# Substitutions at a Nanobody–Thioesterase Interface

The target, a thioesterase domain-containing protein: MIHLRKEVTPEYLNGLGKEFLPELLNVEIVSLEEGRLTGSMEISHFHMAPNGYLHAASIIALADTCCGYGTAAHLPEGALGFTTIELKSNHLSTQRDGKILCVSTAQHIGRTTQVWDAIVTSAETGKKIAMFRCTQMILWPKN

The starting nanobody: QVQLQESGGGLVQAGGSLRLSCAASGNINSRSPVGWYRQAPGKEREFVAAIMTYGLLDYADSVKGRFTISRDNAKNTVYLQMNSLKPEDTAVYYCASDLGEYWGQGTQVTVSS

Here is the predicted structure of the unmutated complex.
Amino acid sequence: MIHLRKEVTPEYLNGLGKEFLPELLNVEIVSLEEGRLTGSMEISHFHMAPNGYLHAASIIALADTCCGYGTAAHLPEGALGFTTIELKSNHLSTQRDGKILCVSTAQHIGRTTQVWDAIVTSAETGKKIAMFRCTQMILWPKN
Amino acid sequence: QVQLQESGGGLVQAGGSLRLSCAASGNINSRSPVGWYRQAPGKEREFVAAIMTYGLLDYADSVKGRFTISRDNAKNTVYLQMNSLKPEDTAVYYCASDLGEYWGQGTQVTVSS
């Protein structure tokens, strides 16, 4: 049975992002529990596409980070890591300022794959901004 | 192309210590996961310890508190410090990289009682 690794905390995950894309994009991990991770992103000018709305990639960066960190926190014993082999995002609305939240949830935690969903919402209104799913391939040493 | 070379094995009395090295050559990322695995005669290969993705450390229950995995990026080498060795630790020890495509050749560790 694959469980949440005790050493992985929101503080640990936020430390990982220092000097990398999560820090650059104001991604903060808020909570982590078995099969579920919550993150946030404070919106700034640099998250915008040239049309004045959130760039789809900014939203995807939040969701992908929340799913990837979820996967890392649930790696099976003996695994070396994971890689994202597929992601899909459906963008349903937008927001120009304030904060957006992402809740990622494990849909499948297996020895060779994990599937995570994420829902991105407005922190201020609760409006659904995006629906996201990714498939992670778990990396094992070659036999 | 990446190559891994284990070293540091040998014969040691129970209670003793050894440090294994996994030196990497070629174009390997200094953040790449590296794991240690071992195989005793007639048994399947088993997990020992790893520096996993994002620097997460993992240890098999049988070695927790006795073994420490570490990395020296300047030397492009991962170490397994093995303390309080037991006869049950006798095996060929292998290192492997994060893609599972690169095994080392193994180094023999023999712990006498």

The site combined a helical patch (Tyr12, Leu16, Tyr69, Ala72), strand residues (Leu80 to Phe82, Leu139) and loops bearing Arg5, Phe20, Glu77 and Lys142. The binder met it through its framework and complementarity-determining regions (CDRs), chiefly CDR2. Numbering runs sequentially along each chain and follows no antibody scheme.

All structures and binding outcomes here were computed, and none was measured. Each candidate was made from the best design so far, the incumbent, and compared with it. Substitutions always refer to the binder.

## The CDRs around target Leu80

The first candidate changed threonine 53 to isoleucine and tyrosine 54 to phenylalanine in CDR2, and glycine 100 to glutamate in CDR3. It ranked lower. Position 53 kept its backbone hydrogen bond to target Leu80, Phe54 covered the same target residues as tyrosine despite lacking the hydroxyl, and Glu100 touched target Lys142. These contacts did not explain the decline.

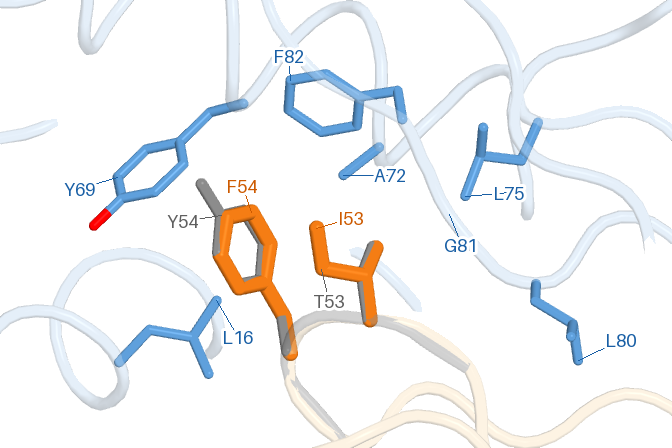
Tyrosine 54 to phenylalanine and threonine 53 to isoleucine near target Tyr69, Leu80 and Phe82, with old side chains gray, new ones orange and target residues blue. These views use one predicted model apiece and draw its polar contacts as dashes; the text follows the consensus of the predictions, so the two can differ.

Changing proline 33 to glutamate in CDR1 was predicted to be severely damaging. Proline had rested against target Leu80, and the variant could not be placed reliably. A carboxylate is a poor partner for leucine, and proline's constraint on the loop may also have mattered.

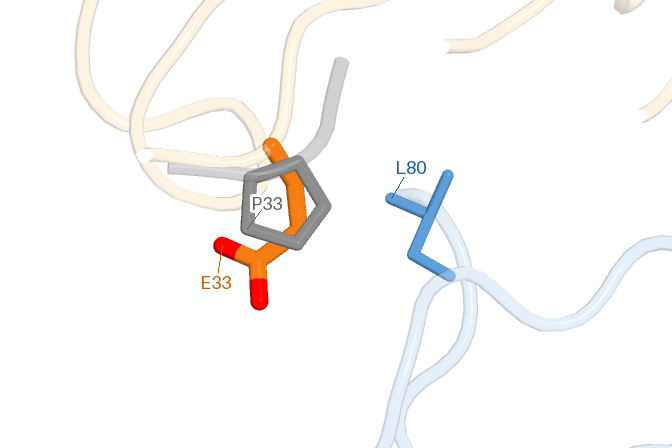
Proline 33 to glutamate beside target Leu80.

Another candidate combined arginine 31 to isoleucine in CDR1 with threonine 53 to isoleucine and aspartate 58 to asparagine in CDR2. It ranked far worse. Arg31 had lain against target Phe20, and Asp58 had formed a salt bridge with target Arg5. With no dependable model of the complex, the cause remained open.

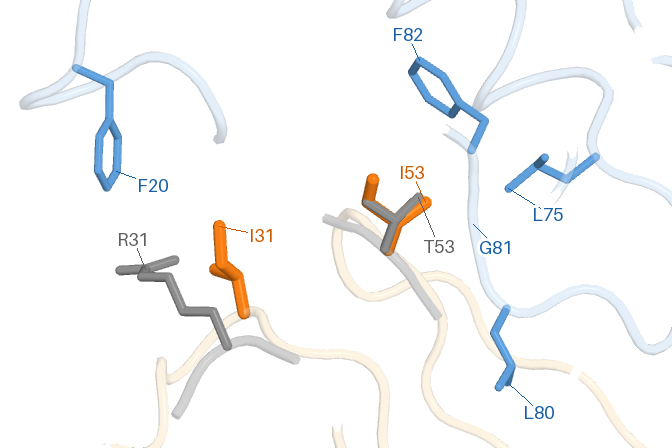
Threonine 53 to isoleucine and arginine 31 to isoleucine, with target Phe20, Leu80 and Phe82.

For arginine 31 to leucine, tyrosine 54 to asparagine and glycine 100 to aspartate together, the predicted effect was strongly negative. No clear binding mode emerged. Asparagine offers little of the ring surface that Tyr54 had presented to target Leu16, Tyr69 and Phe82, although any of the substitutions could have contributed.

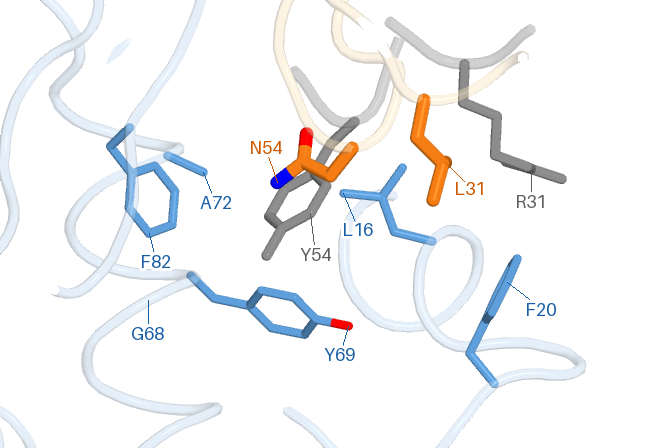
Tyrosine 54 to asparagine and arginine 31 to leucine near target Leu16, Phe20 and Tyr69.

Threonine 53 to isoleucine, tried alone, was predicted to be tolerated, leaving the rank essentially unchanged. Both residues are β-branched, and isoleucine preserved the backbone bond to target Leu80 and the contacts with Gly81 and Phe82. Elsewhere, the binder's Phe47 left target Glu77 and its Trp103 lost a hydrogen bond to target Lys142. The starting design remained the incumbent.

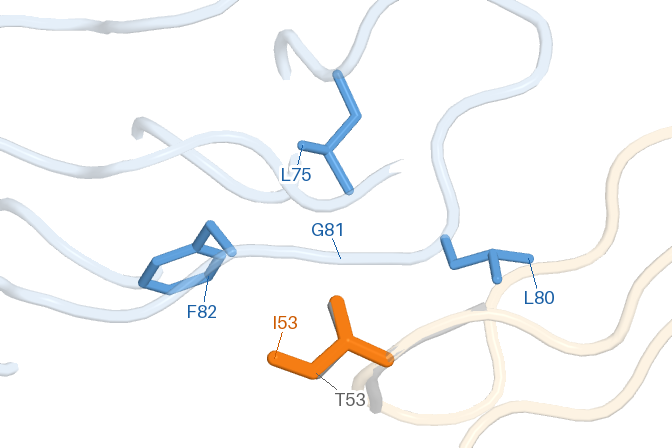
Threonine 53 to isoleucine beside target Leu80, Gly81 and Phe82.

Proline 33 to leucine and glycine 35 to tyrosine in CDR1, with aspartate 98 to lysine in CDR3, were predicted to destabilize the complex greatly. All three original residues had bordered target Leu80, the latter two only marginally. The variant's position was uncertain, but the larger side chains may have crowded this region.

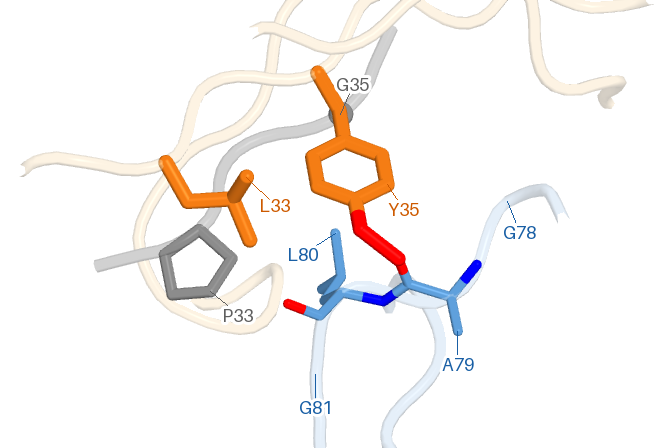
Glycine 35 to tyrosine and proline 33 to leucine, with target Gly78 through Gly81.

On its own, proline 33 to isoleucine ranked much lower. Isoleucine would seem a natural partner for target Leu80, yet no credible complex resulted. Since charged and nonpolar replacements had both fared badly, proline's compact ring or backbone restraint probably mattered more than hydrophobicity alone.

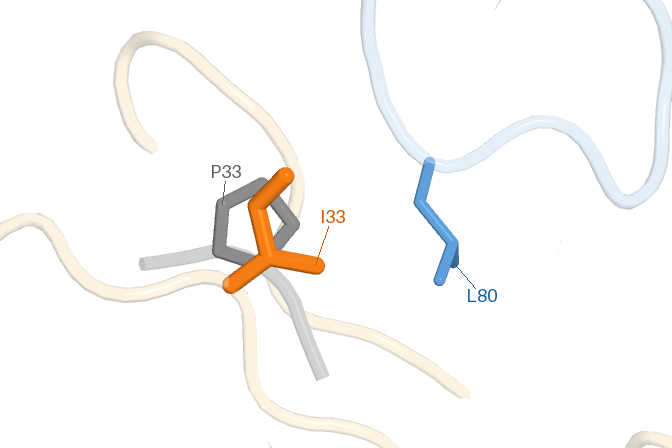
Proline 33 to isoleucine next to target Leu80.

The next candidate changed valine 34 to isoleucine in CDR1, and methionine 52 to leucine and tyrosine 54 to phenylalanine in CDR2. These were predicted to be very damaging and left the binding geometry unresolved. Met52 had touched target Arg5, Ala79 and Leu80, a fit that branched leucine might not reproduce, but its role was not isolated.

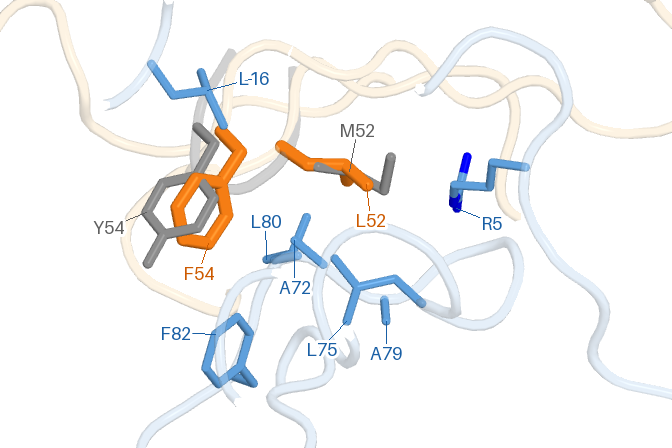
Tyrosine 54 to phenylalanine and methionine 52 to leucine near target Ala72, Leu80 and Phe82.

Valine 34 to tyrosine also ranked far below the incumbent, with no trustworthy placement. Valine had only grazed target Leu80. This position usually points into the nanobody core, so extra bulk may have disturbed the support for CDR1.

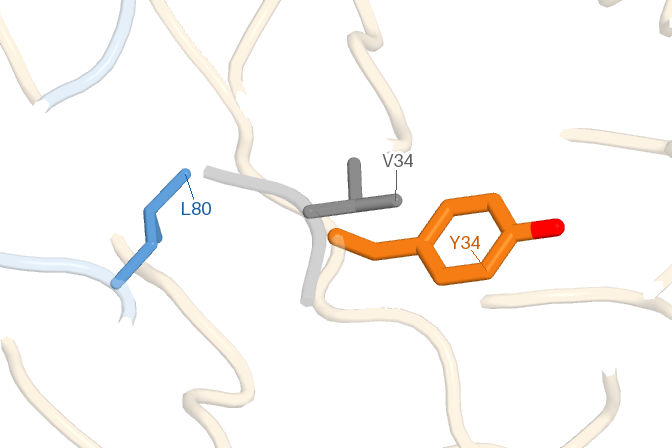
Valine 34 to tyrosine near target Leu80.

## CDR2 beside the target's loops and helices

Aspartate 58 to serine was predicted to be advantageous. The salt bridge with target Arg5 gave way to hydrogen bonds with target Glu77 and the Gly78 backbone. The binder's Leu57 and Tyr59 also gained backbone hydrogen bonds to target Arg5 and Glu77, respectively, although a few contacts elsewhere lapsed. A small, neutral side chain plausibly let CDR2 settle beside the acidic Glu77. This candidate became the incumbent, and Ser58 was carried forward.

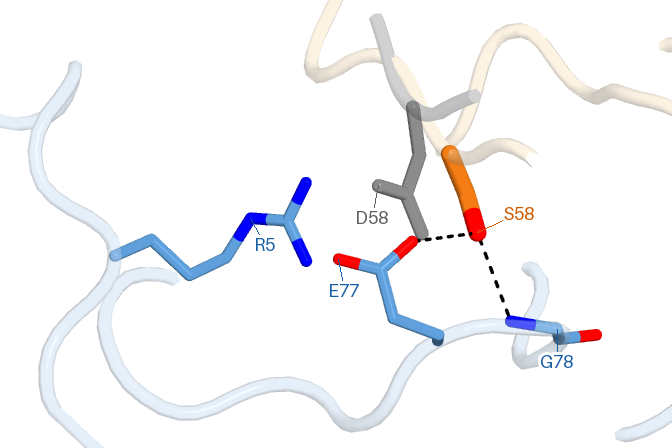
Aspartate 58 to serine among target Arg5, Glu77 and Gly78.

With leucine 56 to proline, the predicted effect was sharply negative. Position 56 still touched target Glu7, Val8 and Tyr12 but no longer reached Ala72. Despite some new contacts, the binder's Thr53 lost its backbone bond to target Leu80, and its Met52 left target Leu75 and Ala79. Proline appeared to have distorted CDR2.

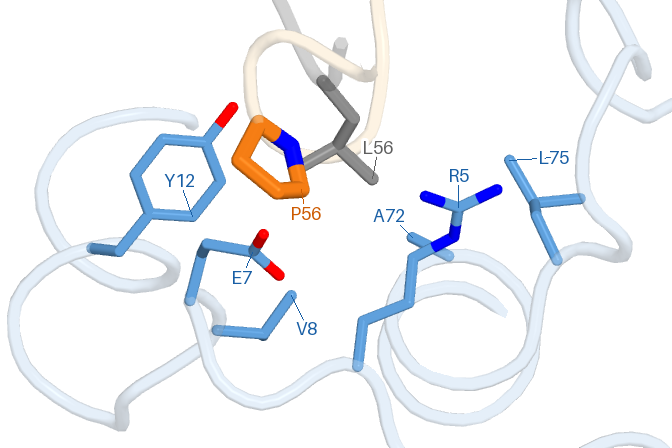
Leucine 56 to proline near target Val8, Tyr12 and Ala72.

Leucine 57 to arginine ranked worse. The backbone hydrogen bond to target Arg5 persisted, so the contacts offered no explanation. Repulsion between the two arginines was one possibility.

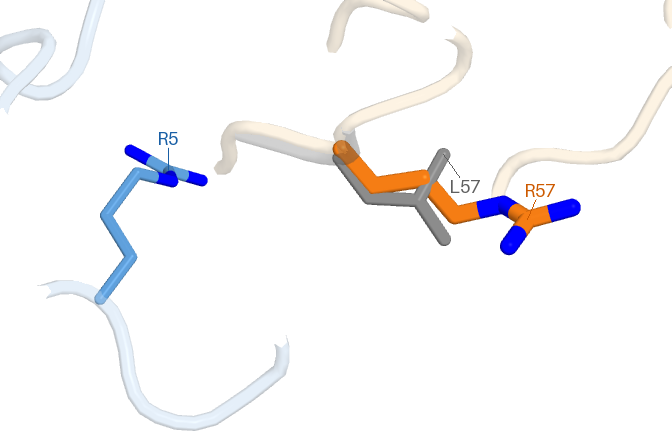
Leucine 57 to arginine beside target Arg5.

Tyrosine 54 to leucine was predicted to destabilize the complex markedly. Leucine retained the backbone bond to target Tyr12 and contact with Leu16 and Tyr69, but lost Ala72 and Phe82. The shorter side chain apparently could not fill the space occupied by the ring.

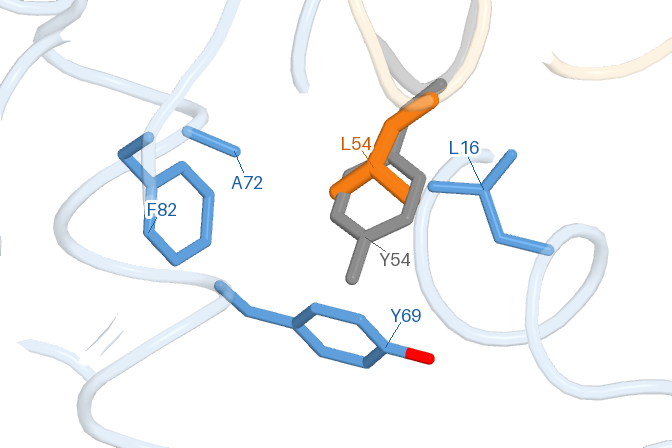
Tyrosine 54 to leucine among target Leu16, Tyr69, Ala72 and Phe82.

Within CDR2, tyrosine 54 to phenylalanine, leucine 56 to methionine and tyrosine 59 to arginine together ranked lower. Positions 54 and 59 kept their contacts, while Met56 exchanged target Glu7 for Arg5. The binder's Thr53 gained a hydrogen bond to target Leu80 but left Gly81 and Phe82, and its Leu99 lost a backbone bond to target Lys142. No single substitution could be blamed.

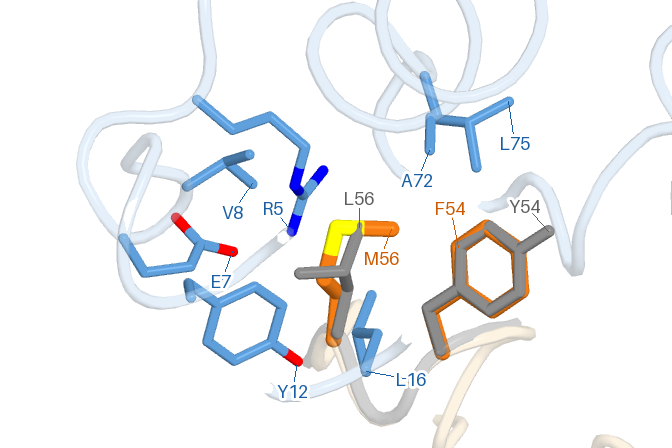
Tyrosine 54 to phenylalanine and leucine 56 to methionine, with target Arg5, Tyr12 and Ala72.

## CDR2 and CDR3 across the site

Methionine 52 to leucine, joined by glycine 100 to glutamate and glutamate 101 to aspartate in CDR3, was predicted to be highly damaging. In the incumbent, Met52 touched target Leu75, Ala79 and Leu80, and Glu101 formed a salt bridge with target Lys142. Branching at 52 or a shorter acid at 101 might have weakened these contacts, but the model was too uncertain to tell.

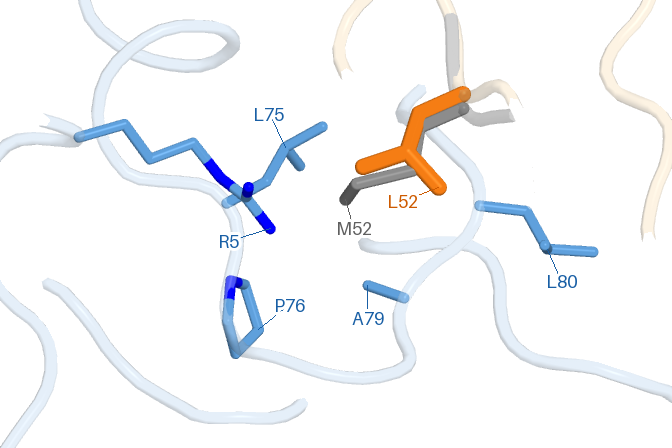
Methionine 52 to leucine near target Leu75, Ala79 and Leu80.

Leucine 56 to tyrosine ranked far lower and yielded no convincing arrangement of the two chains. The space between target Val8, Tyr12 and Ala72, which had accommodated leucine, may have been too narrow for a rigid ring.

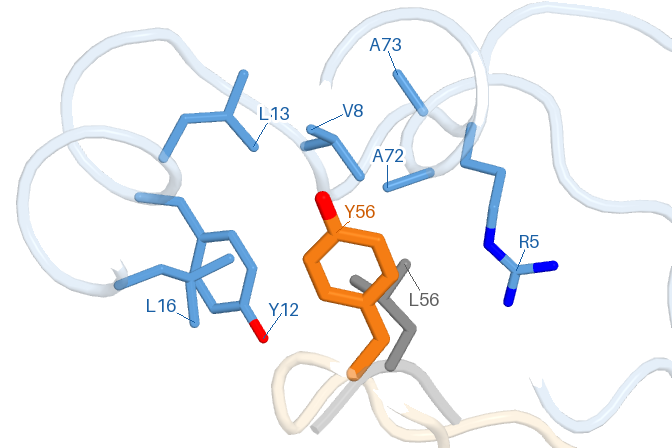
Leucine 56 to tyrosine near target Val8, Tyr12 and Ala72.

For arginine 31 to phenylalanine, tyrosine 54 to valine and glycine 55 to phenylalanine, the predicted effect was strongly negative, and the binder's placement was doubtful. Gly55, in CDR2, had only brushed target Tyr12. Valine is smaller than the leucine already tried at 54, making it a plausible but unproven cause.

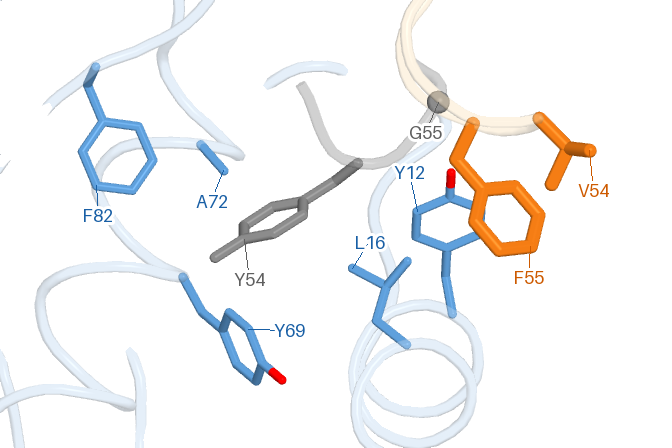
Tyrosine 54 to valine and glycine 55 to phenylalanine, with the variant laid onto the earlier design's pose near target Tyr12, Leu16 and Tyr69.

Threonine 53 to isoleucine and glycine 55 to phenylalanine, with leucine 99 to phenylalanine in CDR3, were predicted to stabilize the complex. Phe55 added contact with target Leu16, and Ile53 kept its predecessor's contacts. Phe99, like leucine, lay against target Leu80 and Leu139 and bonded to the Lys142 backbone. The binder's Tyr54 and Leu56 relinquished target Phe82 and Glu7, respectively. Greater nonpolar coverage may explain the gain, though neither phenylalanine was tested alone. This candidate became the incumbent.

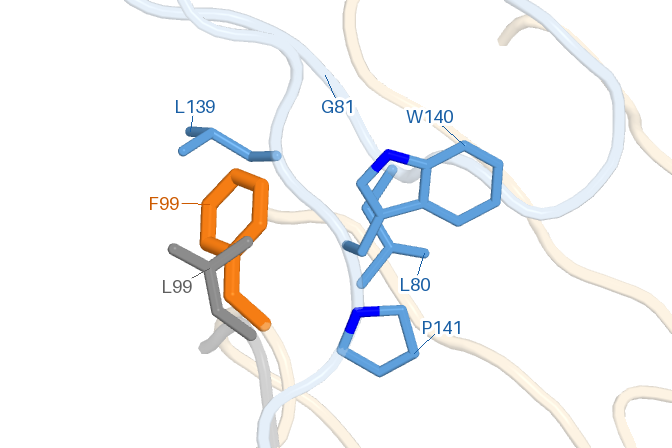
Leucine 99 to phenylalanine beside target Leu80, Leu139 and Pro141.

## What the target wants from a binder

The best design carried Ile53, Phe55, Ser58 and Phe99. It ranked far better than the start, and its interface was predicted with confidence.

Its sequence: QVQLQESGGGLVQAGGSLRLSCAASGNINSRSPVGWYRQAPGKEREFVAAIMIYFLLSYADSVKGRFTISRDNAKNTVYLQMNSLKPEDTAVYYCASDFGEYWGQGTQVTVSS

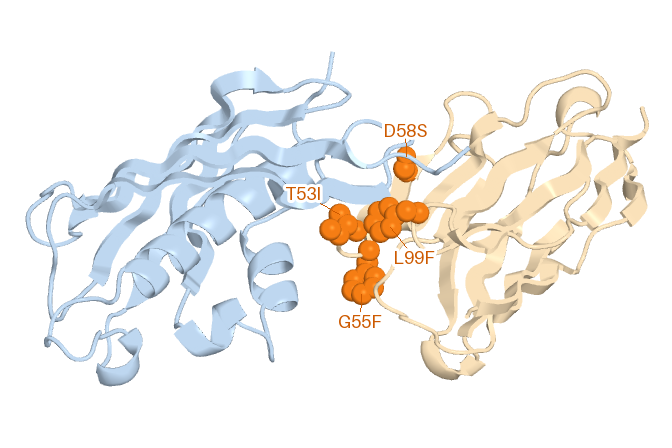
The whole final complex, with the target pale blue, the binder pale orange and side chains that differ from the start as orange spheres.

The predictions favored an interface carried by CDR2, with tyrosine at 54 and leucine at 56 against the helical patch, and a small, neutral hydrogen-bonding residue at 58 beside target Glu77. Threonine or isoleucine served at 53, whose backbone bonded to target Leu80. The binder's Pro33, Met52 and Phe99 surrounded that leucine with nonpolar surface. Phenylalanines at 55 and 99 were favored as part of a combination, while the case for keeping Arg31, Met52 and Glu101 rested only on multiple substitutions.

The predictions disfavored replacing Pro33, putting tyrosine at 34, shrinking the side chain at 54, and introducing proline or tyrosine at 56 or arginine at 57. They favored keeping the shape and backbone hydrogen bonds of CDR2, even at the cost of the salt bridge to target Arg5.